Side-chain replacements in an antibody Fv against a DUF7734 protein

The binder covers a patch of beta strands, adjoining loops and the edge of a helix on a DUF7734 domain-containing protein from an unclassified Picosynechococcus. All structures and binding effects described here are computed, not measured.

Target sequence: MTHQSTDFSRLAKHLEAYTRKYAHEVLLLHLGHGEIEDQIIIFKGFSSSLMQPTDYNPDNPVLAEMPILRIDRLQSPYNPNQPIFLEQNLSLEQMQQYLSDADIC

Starting Fv: VH: QITLKESGPTLVKPTQTLTLTCTFSGFSLNNPVVRVSWIRQPPGKALEWLASIGYKDYKSNNPSLKSRLTVTKDTSKNQVVLTMTNMDPVDTATYYCARSAHTPFPEDIFDIWGQGTLVTVSS VL: DIQMTQSPSSLSTSVGDRVTITCRASQDIRKYFAWYQQKPGKAPKLLIYAADELQSGVASRFSGSGSGTDFTFTISSLQPEDVATYFCQQGYKSPWTFGQGTKLEIK

The two are predicted to dock like this:
């Protein structure tokens, strides 16, 4: 998401659609900007932030401005102690190709 | 087996600070997909979410209660503590702690609840 | 804040009847939505999550439907043990908010 941060809502809907189509998969998004990070889990058409809100300054919508650093594809259900990765460290471009191949975007 | 239990005083005076402890077993807050929340219910009224605490530094408070709430955890003791300042008779309610898990659930759906503890704030 | 409005506030019906309760969200919450049962003096019990997914161990006579702003809870055939207050809840945007409840009684 190098210059697509303003379209995060649209991207999130496409990723959710992917997980509805492939219900055995979970997507784990790694977001970061400077020293601030979050992880977003997407499965069965639902998205959840795992680390927000952790903002010392709660009026600052930092998450909305965080670029996606990488995406992991995992087997459902997600167990953080024993994750089963289908594919790790996808770039946003690689994941968008998966969305296109699945006729989602 | 997953359990949660609330403990603390059942009677407080107006202006005092309420401290409640949630002791849980069968899961850990070192799990990124799990949170513990405080939810209260005044007699005969709707549930009101107060605060959540989770993995690492995840904390969230209901903005309607602003700075009255502090939630902390002791992961080694499987405990979460709610502190609520400046208690008033309108804060009389049953206080619950509850678990949420993001897999397979959408965020902050509360699948396991403690039995609750009634806290009365005398006028 | 997202307001959750239930209808009706109370309902009295007979064993074996079909029960329908509705909940309306003040904005689109997609399917980030749950139904709870609460018996007097007890904690709420999760019945339905994701608007239409039945929680493990919950009887199949309970069901949910809806997406967006309008949600429906159904008991296909009311049983005596279903006397309780039922609450909806949105999980889309903090603060998490609950409906005011529907008190279900048997005639």
């Amino acid at each position: 998401m190098t210059h697509q941060s303003t379209d995060f809502s649209r991207l999130a809907k496409h990723l959710e659609a992917y997980t509805r189509k492939y219900a055995h998969e979970v997507l784990l998004l790694h977001l970061g900007h400077g020293e601030i990070e979050d992880q977003i889990i997407i499965f069965k058409g639902f998205s959840s932030s795992l680390m927000q809100p952790t903002d010392y300054n709660p009026d600052n919508p930092v998450l909305a401005e965080m670029p996606i650093l990488r995406i992991d594809r995992l087997q459902s259900p997600y167990n953080p102690n024993q994750p089963i990765f289908l594919e790790q460290n996808l770039s946003l471009e690689q994941m968008q190709q998966y969305l296109s191949d699945a006729d989602i975007c | 087996q997953i359990t949660l239990k609330e403990s603390g005083p059942t009677l407080v005076k107006p202006t005092q600070t309420l401290t409640l402890t949630c002791t849980f077993s069968g899961f850990s807050l070192n799990n990124p997909v799990v949170r513990v929340s405080w939810i209260r219910q005044p007699p005969g009224k709707a549930l009101e979410w107060l605060a959540s605490i989770g993995y690492k530094d995840y904390k969230s408070n209901n903005p309607s209660l602003k700075s009255r709430l502090t939630v902390t955890k002791d992961t080694s003791k499987n405990q979460v503590v709610l502190t609520m300042t400046n208690m008033d008779p309108v804060d009389t309610a049953t206080y619950y702690c509850a678990r949420s898990a993001h897999t397979p659930f959408p965020e902050d759906i509360f699948d396991i609840w403690g039995q609750g503890t009634l806290v009365t704030v005398s006028s | 804040d997202i307001q959750m409005t239930q209808s009706p506030s109370s309902l009295s019906t007979s064993v074996g009847d079909r029960v329908t309760i509705t909940c309306r969200a003040s904005q689109d919450i997609r399917k980030y939505f749950a139904w709870y049962q609460q018996k007097p003096g007890k904690a709420p019990k999760l019945l339905i999550y994701a608007a239409d997914e039945l929680q493990s161990g919950v009887a199949s006579r309970f069901s949910g439907s809806g997406s967006g702003t309008d949600f429906t809870f159904t008991i296909s055939s009311l049983q005596p043990e279903d006397v309780a207050t039922y609450f909806c809840q949105q999980g889309y945007k903090s603060p998490w908010t609950f409906g005011q409840g529907t008190k279900l009684e048997i005639k």

Numbering is sequential along each chain. Binder residues are marked VH or VL; all others are the target's. Each variant is compared with the parent, the best design so far.

Q: VH Pro104, in CDR-H3, only grazes Phe43. What does VH P104L do?

A: The variant ranks lower. It cannot be placed reliably on the target, so contacts offer no explanation.

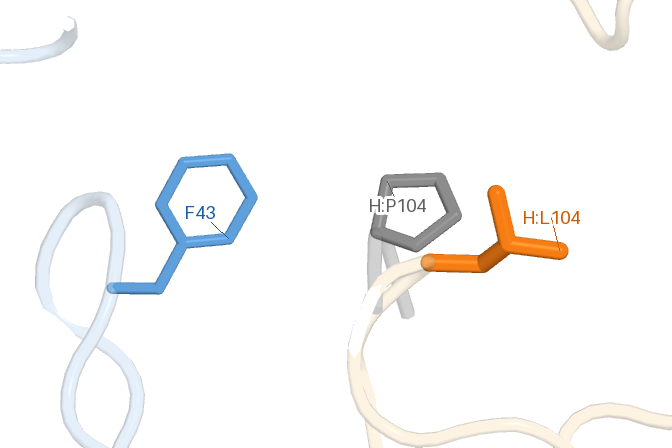
VH P104L near Phe43, with the old side chain gray, the new one orange and target residues blue. Each close-up shows one of several predicted models, with close polar atoms joined by dashes; some don't hold up in repeat predictions, and the text doesn't count them.

Q: VH Ser60 has no stable contact, while VL Tyr32, in CDR-L1, lies against Phe46 and hydrogen-bonds to the Ser47 backbone. How do VH S60Y and VL Y32V fare together?

A: Predicted binding is greatly reduced, and no dependable pose emerges. Valine is probably too short to replace the tyrosine, though either replacement could contribute.

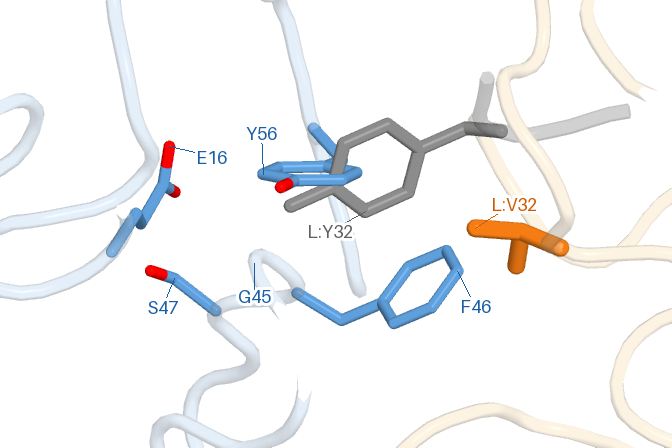
VL Y32V beside Phe46 and Ser47.

Q: VH Tyr58 rests on Met51 and Gln52, and VL Ala50 on Phe46. What follows from VH Y58F with VL A50L?

A: The pair is predicted to be strongly deleterious. Its placement is uncertain. Leucine may crowd Phe46, or the lost hydroxyl may matter; the two effects are not separated.

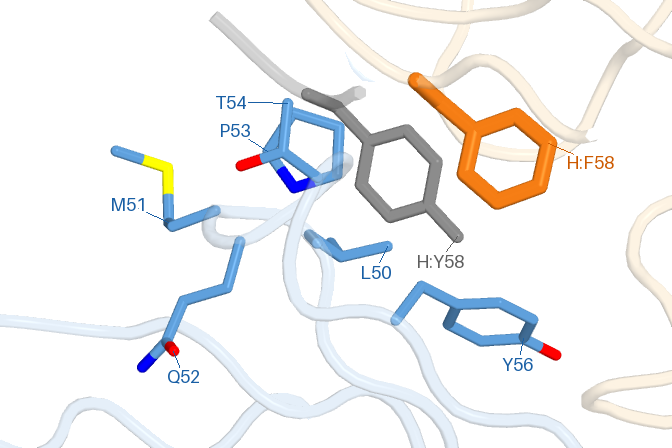
VH Y58F near Met51, Gln52 and Pro53.

Q: What does VL Y32L alone do at the contact with Phe46 and the Ser47 backbone?

A: It ranks far lower, with no trustworthy pose. Leucine has neither ring nor hydroxyl, which suggests that hydrophobic bulk is insufficient here.

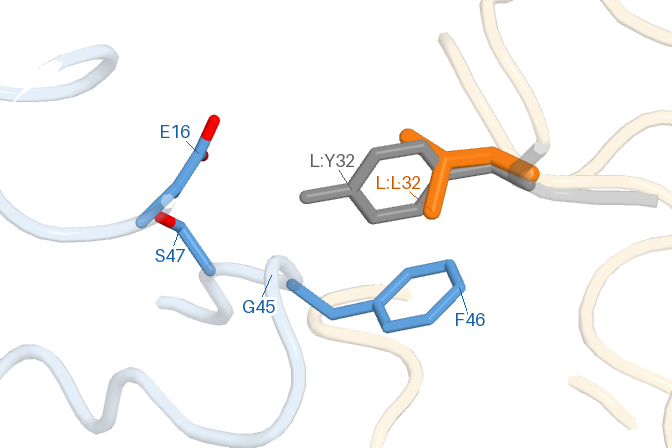
VL Y32L laid onto the parent's pose, beside Phe46 and Ser47.

Q: VH Glu107, in CDR-H3, brushes Ser48. What is the effect of VH E107A?

A: It is predicted to be beneficial, and the variant becomes the parent. The VH Ala107 backbone hydrogen-bonds to Ser48, and VH Lys56 gains contact with Met51. Removing a carboxylate with no charged partner on the target may let the loop settle closer.

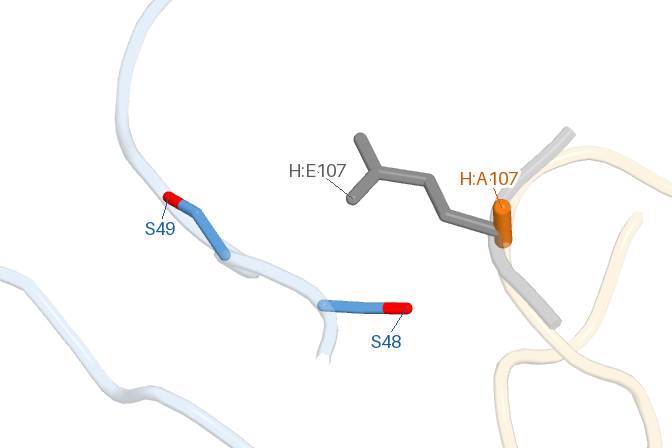
VH E107A near Ser48 and Ser49.

Q: VH Ser60 now skims Thr54, and VL Tyr32 still holds Phe46 and Ser47. What about VH S60D with VL Y32W?

A: This variant is far inferior by the score and has no clear binding geometry. Tryptophan is aromatic, but may be too wide or misplace its hydrogen-bond donor. The aspartate could also contribute.

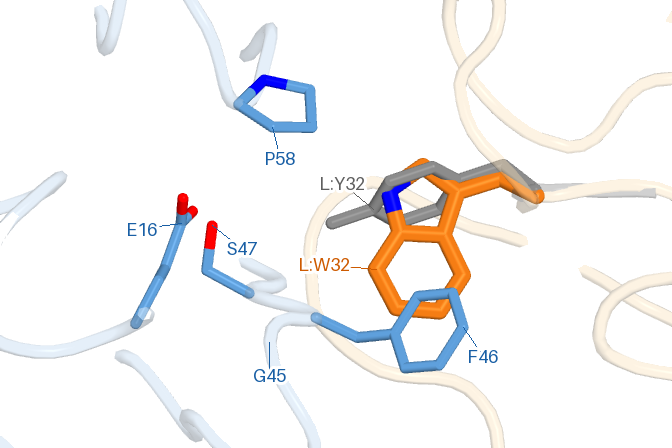
VL Y32W laid onto the parent's pose, near Phe46, Ser47 and Pro58.

Q: Arginine can both stack on rings and donate hydrogen bonds. How does VL Y32R perform against Phe46 and Ser47?

A: It is predicted to be very harmful. No reliable pose is found; a flexible, charged side chain plausibly substitutes poorly for a rigid phenol.

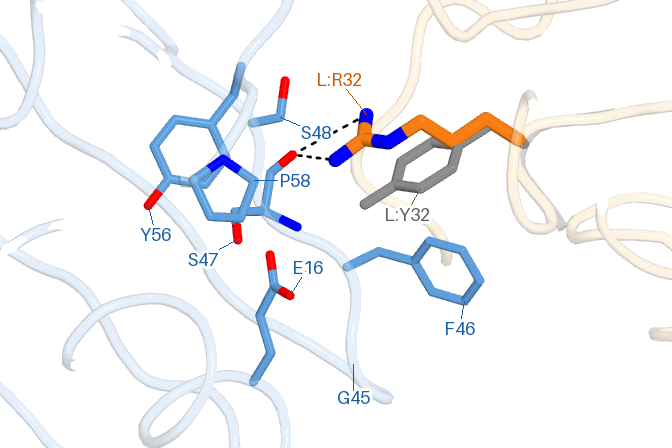
VL Y32R near Glu16, Phe46 and Ser47.

Q: VH Val33 touches Tyr78 and Pro80, and VH Thr103 also touches Tyr78. What happens with VH V33T and VH T103S?

A: Predicted binding is improved, and both are carried forward. Each new residue contacts Tyr78, and VH Ser103 adds a hydrogen bond to its backbone. That bond may outweigh the packing lost at Pro80, Gln52 and Ser48, but neither replacement can be credited alone.

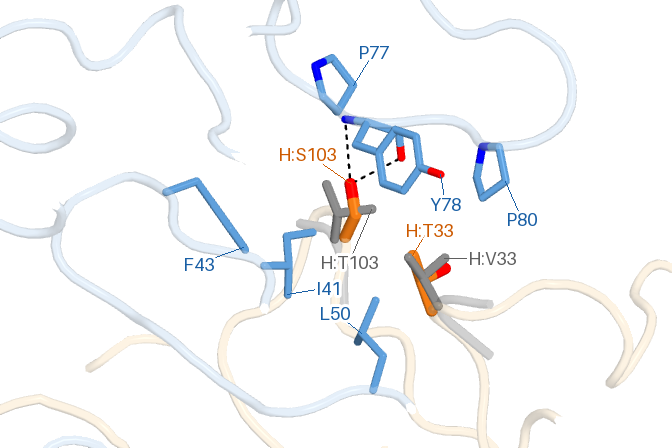
VH V33T and VH T103S near Tyr78 and Pro80.

Q: VL Lys31 lies along Phe46. How does VL K31W compare?

A: It ranks far lower, and its pose is unresolved. Lysine's slender chain may fit beside Phe46 where a bulky indole cannot.

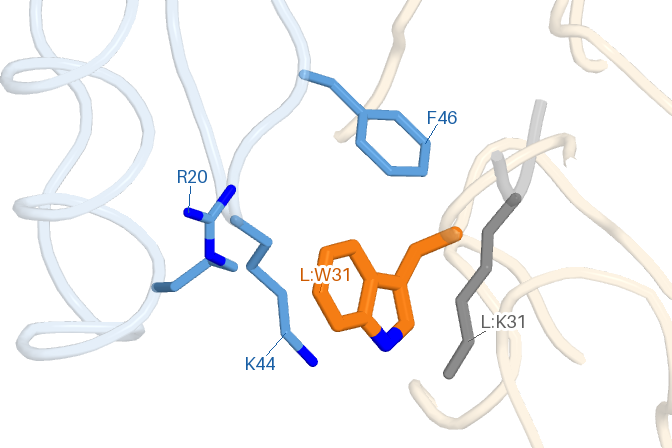
VL K31W near Arg20, Lys44 and Phe46.

Q: VH Ser60 has no persistent partner, whereas VH Ser103 touches Tyr78 and bonds to its backbone. What do VH S60A and VH S103E do?

A: The pair is inferior by the score. VH Ala60 remains unengaged, while VH Glu103 leaves Tyr78 to meet Phe43 and Pro77 and hydrogen-bond to Ser76. Placing a charge against nonpolar residues may cost more than these contacts return.

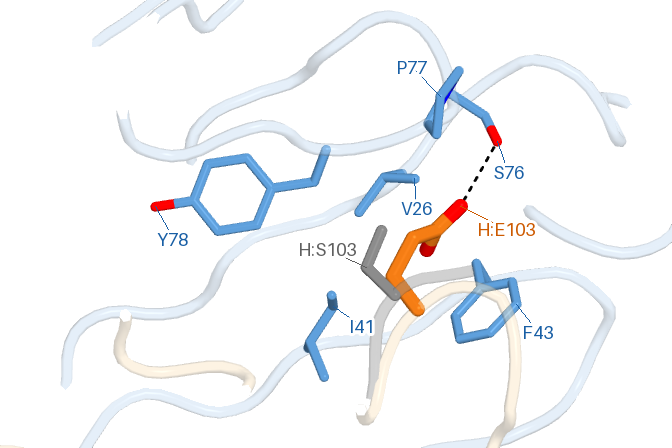
VH S103E near Phe43, Ser76, Pro77 and Tyr78.

Q: VH Asp57 makes no lasting contact, and VL Tyr32 now touches Pro58 as well as Phe46 and Ser47. What of VH D57K with VL Y32R?

A: Predicted binding is sharply reduced. VH Lys57 finds no partner. VL Arg32 keeps the Phe46 packing and Ser47 bond but loses Pro58. Nearby, VL Arg30 loses its Asp59 salt bridge, and VL Tyr92 loses contacts with Asn57 and Asp59. Given its earlier result alone, arginine is the likely cause, perhaps by unsettling its neighbors.

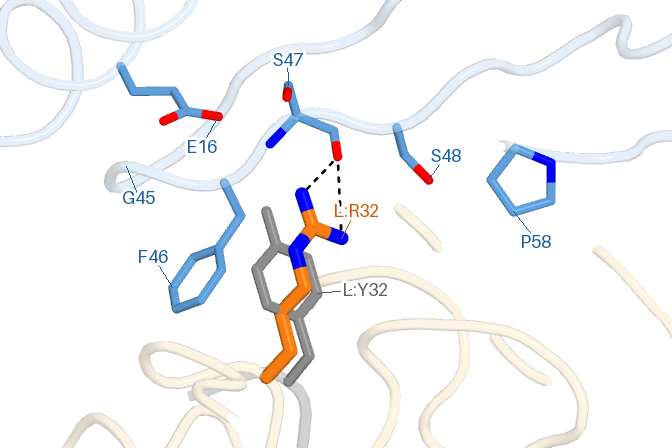
VL Y32R beside Phe46, Ser47 and Pro58.

Q: VH Pro104 lightly touches Phe43 and Pro77. What does VH P104I do?

A: It ranks far higher and gives the new parent. Isoleucine itself only grazes Phe43, but VH Phe105 gains packing with Phe46, and VH Pro106 with Ile41 and Ser47. The VH Ser103 bond to Tyr78 is lost, as is Pro58 packing by VL Tyr32 and VL Tyr92. The benefit seems indirect: beta-branching may shape the loop in a way leucine does not, although the leucine variant has a different parent.

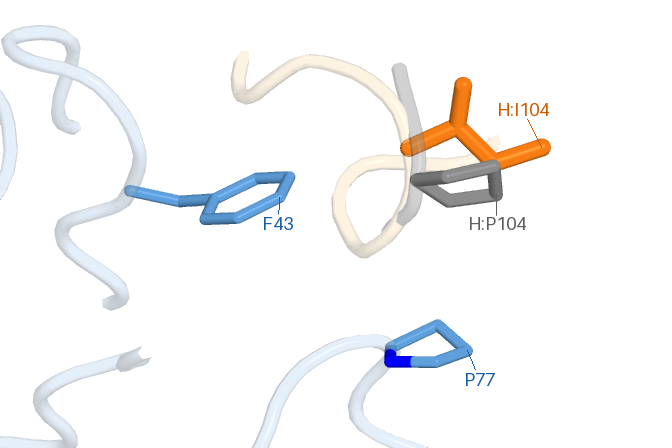
VH P104I near Phe43 and Pro77.

Q: VH Pro106 nestles among Ile41, Phe46, Ser47 and Ser48. What results from VH P106G?

A: It is predicted to be highly deleterious, with no credible pose. Glycine removes the ring and frees the backbone, probably sacrificing both packing and loop shape.

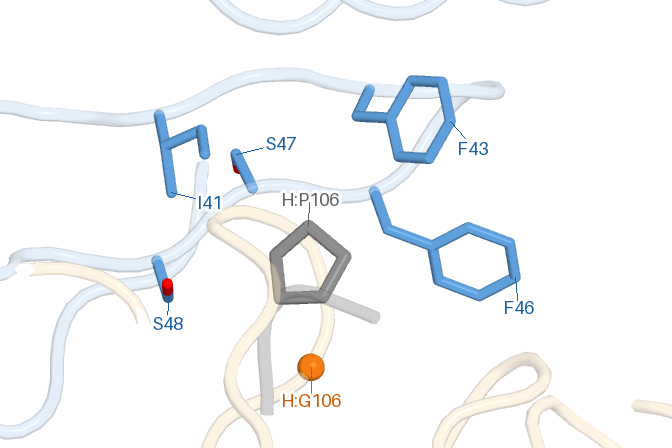
VH P106G laid onto the parent's pose, near Ile41, Phe46 and Ser48.

Q: VH Phe105 leans on Phe46, and VL Ser94 hydrogen-bonds to Asp55. How do VH F105M and VL S94D fare?

A: Together they are predicted to be neutral, and the parent stays. Methionine keeps the Phe46 contact, VH Pro106 gains Phe43, and the aspartate puts a like charge near Asp55. Both replacements may be tolerated, or their effects may cancel.

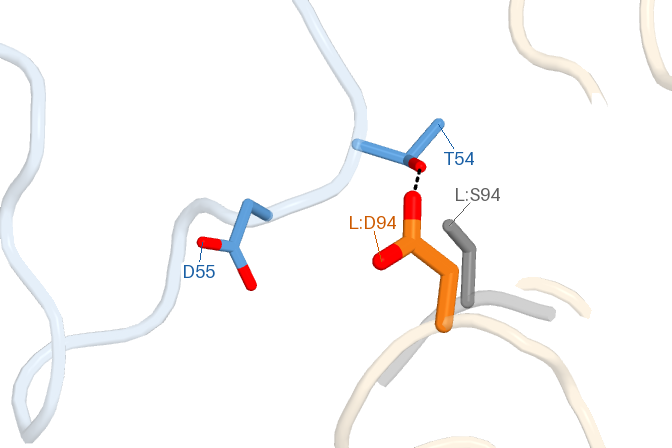
VL S94D near Thr54 and Asp55.

Q: VL Tyr32 still meets Phe46 and the Ser47 backbone. What happens when VL Y32F removes only its hydroxyl?

A: The variant is far inferior by the score. The ring stays on Phe46, but the Ser47 bond disappears. VH Pro106 trades Ile41 for Phe43, and CDR-L3 loses packing with Asn57 and its bond to Asp55. With the other replacements here, this suggests a need for both the ring and its precisely placed hydroxyl.

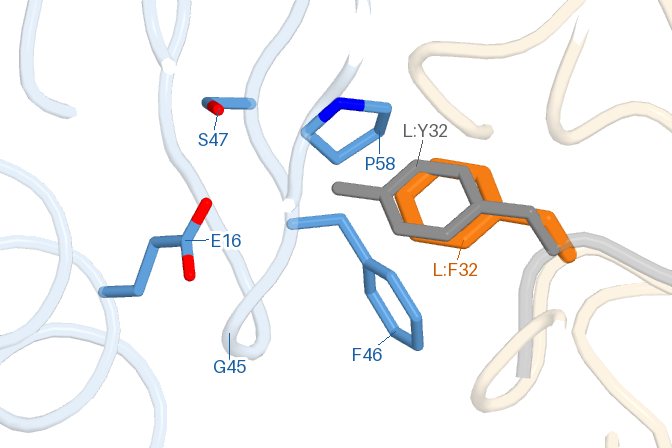
VL Y32F beside Phe46 and Ser47.

Q: VH Arg35 bonds to the Ser49 backbone. VL Arg30, though near Arg20, forms salt bridges with Glu16 and Asp59 and bonds to the Gly45 backbone. What do VH R35Y and VL R30E do?

A: Predicted binding is greatly reduced, and the pose shifts. VH Tyr35 touches Leu50 and bonds to its backbone, while VL Glu30 pairs with Lys13 but sits near Glu16. CDR-H3 gains some contacts but loses others at Ile41, Phe46 and Ser48. Charge reversal beside acidic residues is a plausible cause, though it is not isolated.

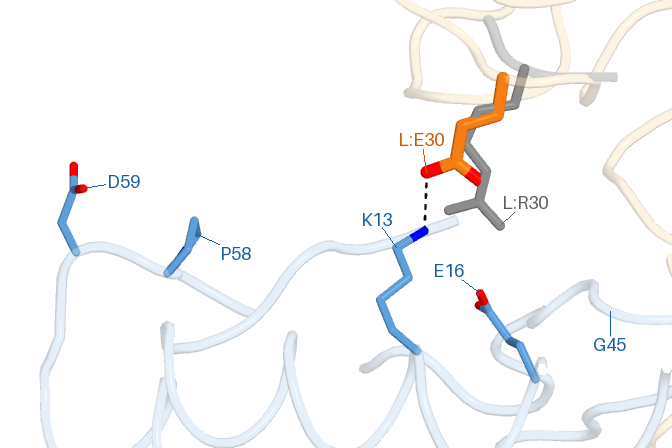
VL R30E near Lys13, Glu16 and Asp59.

Q: VL Ser94 hydrogen-bonds to Asp55. What is the effect of VL S94A?

A: Predicted binding is essentially unchanged, and the parent is kept. Alanine hardly reaches Asp55, so the bond appears dispensable, perhaps because water can replace it.

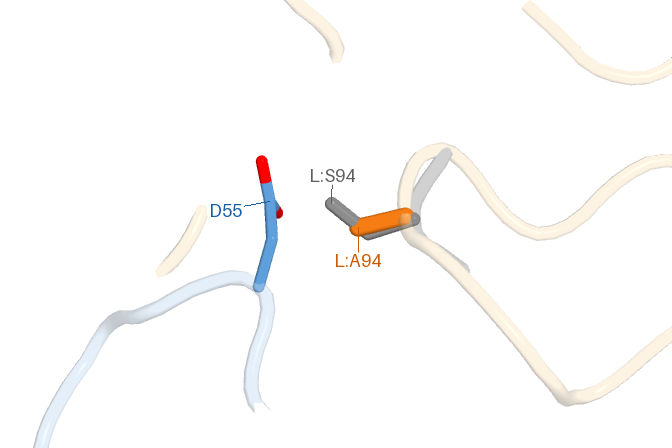
VL S94A beside Asp55.

Q: VH Pro106 contacts Ile41 and the stretch from Phe46 to Ser48. How does the similarly sized replacement VH P106V fare?

A: It ranks far lower and cannot be positioned with confidence. Taken with the glycine result, this points to proline's ring and backbone constraint rather than nonpolar volume alone.

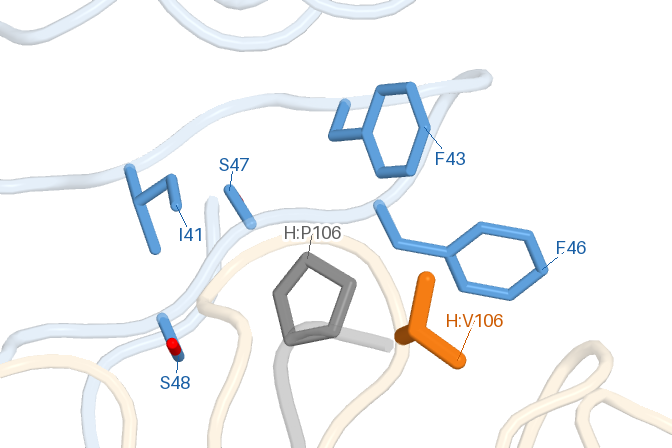
VH P106V laid onto the parent's pose, near Ile41, Phe46 and Ser48.

The best design overall carries V33T, T103S, P104I and E107A, all in VH. It ranks far higher than the start, and its interface is predicted with confidence.

Final Fv: VH: QITLKESGPTLVKPTQTLTLTCTFSGFSLNNPTVRVSWIRQPPGKALEWLASIGYKDYKSNNPSLKSRLTVTKDTSKNQVVLTMTNMDPVDTATYYCARSAHSIFPADIFDIWGQGTLVTVSS VL: DIQMTQSPSSLSTSVGDRVTITCRASQDIRKYFAWYQQKPGKAPKLLIYAADELQSGVASRFSGSGSGTDFTFTISSLQPEDVATYFCQQGYKSPWTFGQGTKLEIK

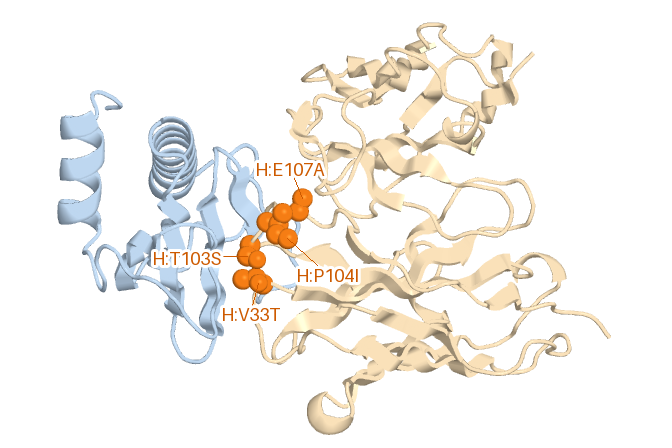
The final complex, with the target pale blue, the binder pale orange and side chains that differ from the start as orange spheres.

The predictions favor a binder that closely surrounds Phe46 and hydrogen-bonds along the strand from Ser47 to Ser49. The clearest preferences are tyrosine at VL 32, proline at VH 106 and lysine over tryptophan at VL 31. In CDR-H3 they also favor isoleucine at VH 104 and a small, uncharged alanine at VH 107. Support for VH Thr33, VH Ser103, VH Arg35, VH Tyr58, a small VL Ala50 and a positive VL Arg30 facing Glu16 and Asp59 comes only from paired replacements.

VL 94 appears tolerant, and VH 105 may accept methionine. The predictions argue against added bulk at the VL positions beside Phe46, acidic side chains at VH 107 and probably at VH 103 and VL 30, and any loss of the VL Tyr32 hydroxyl or the VH Pro106 ring.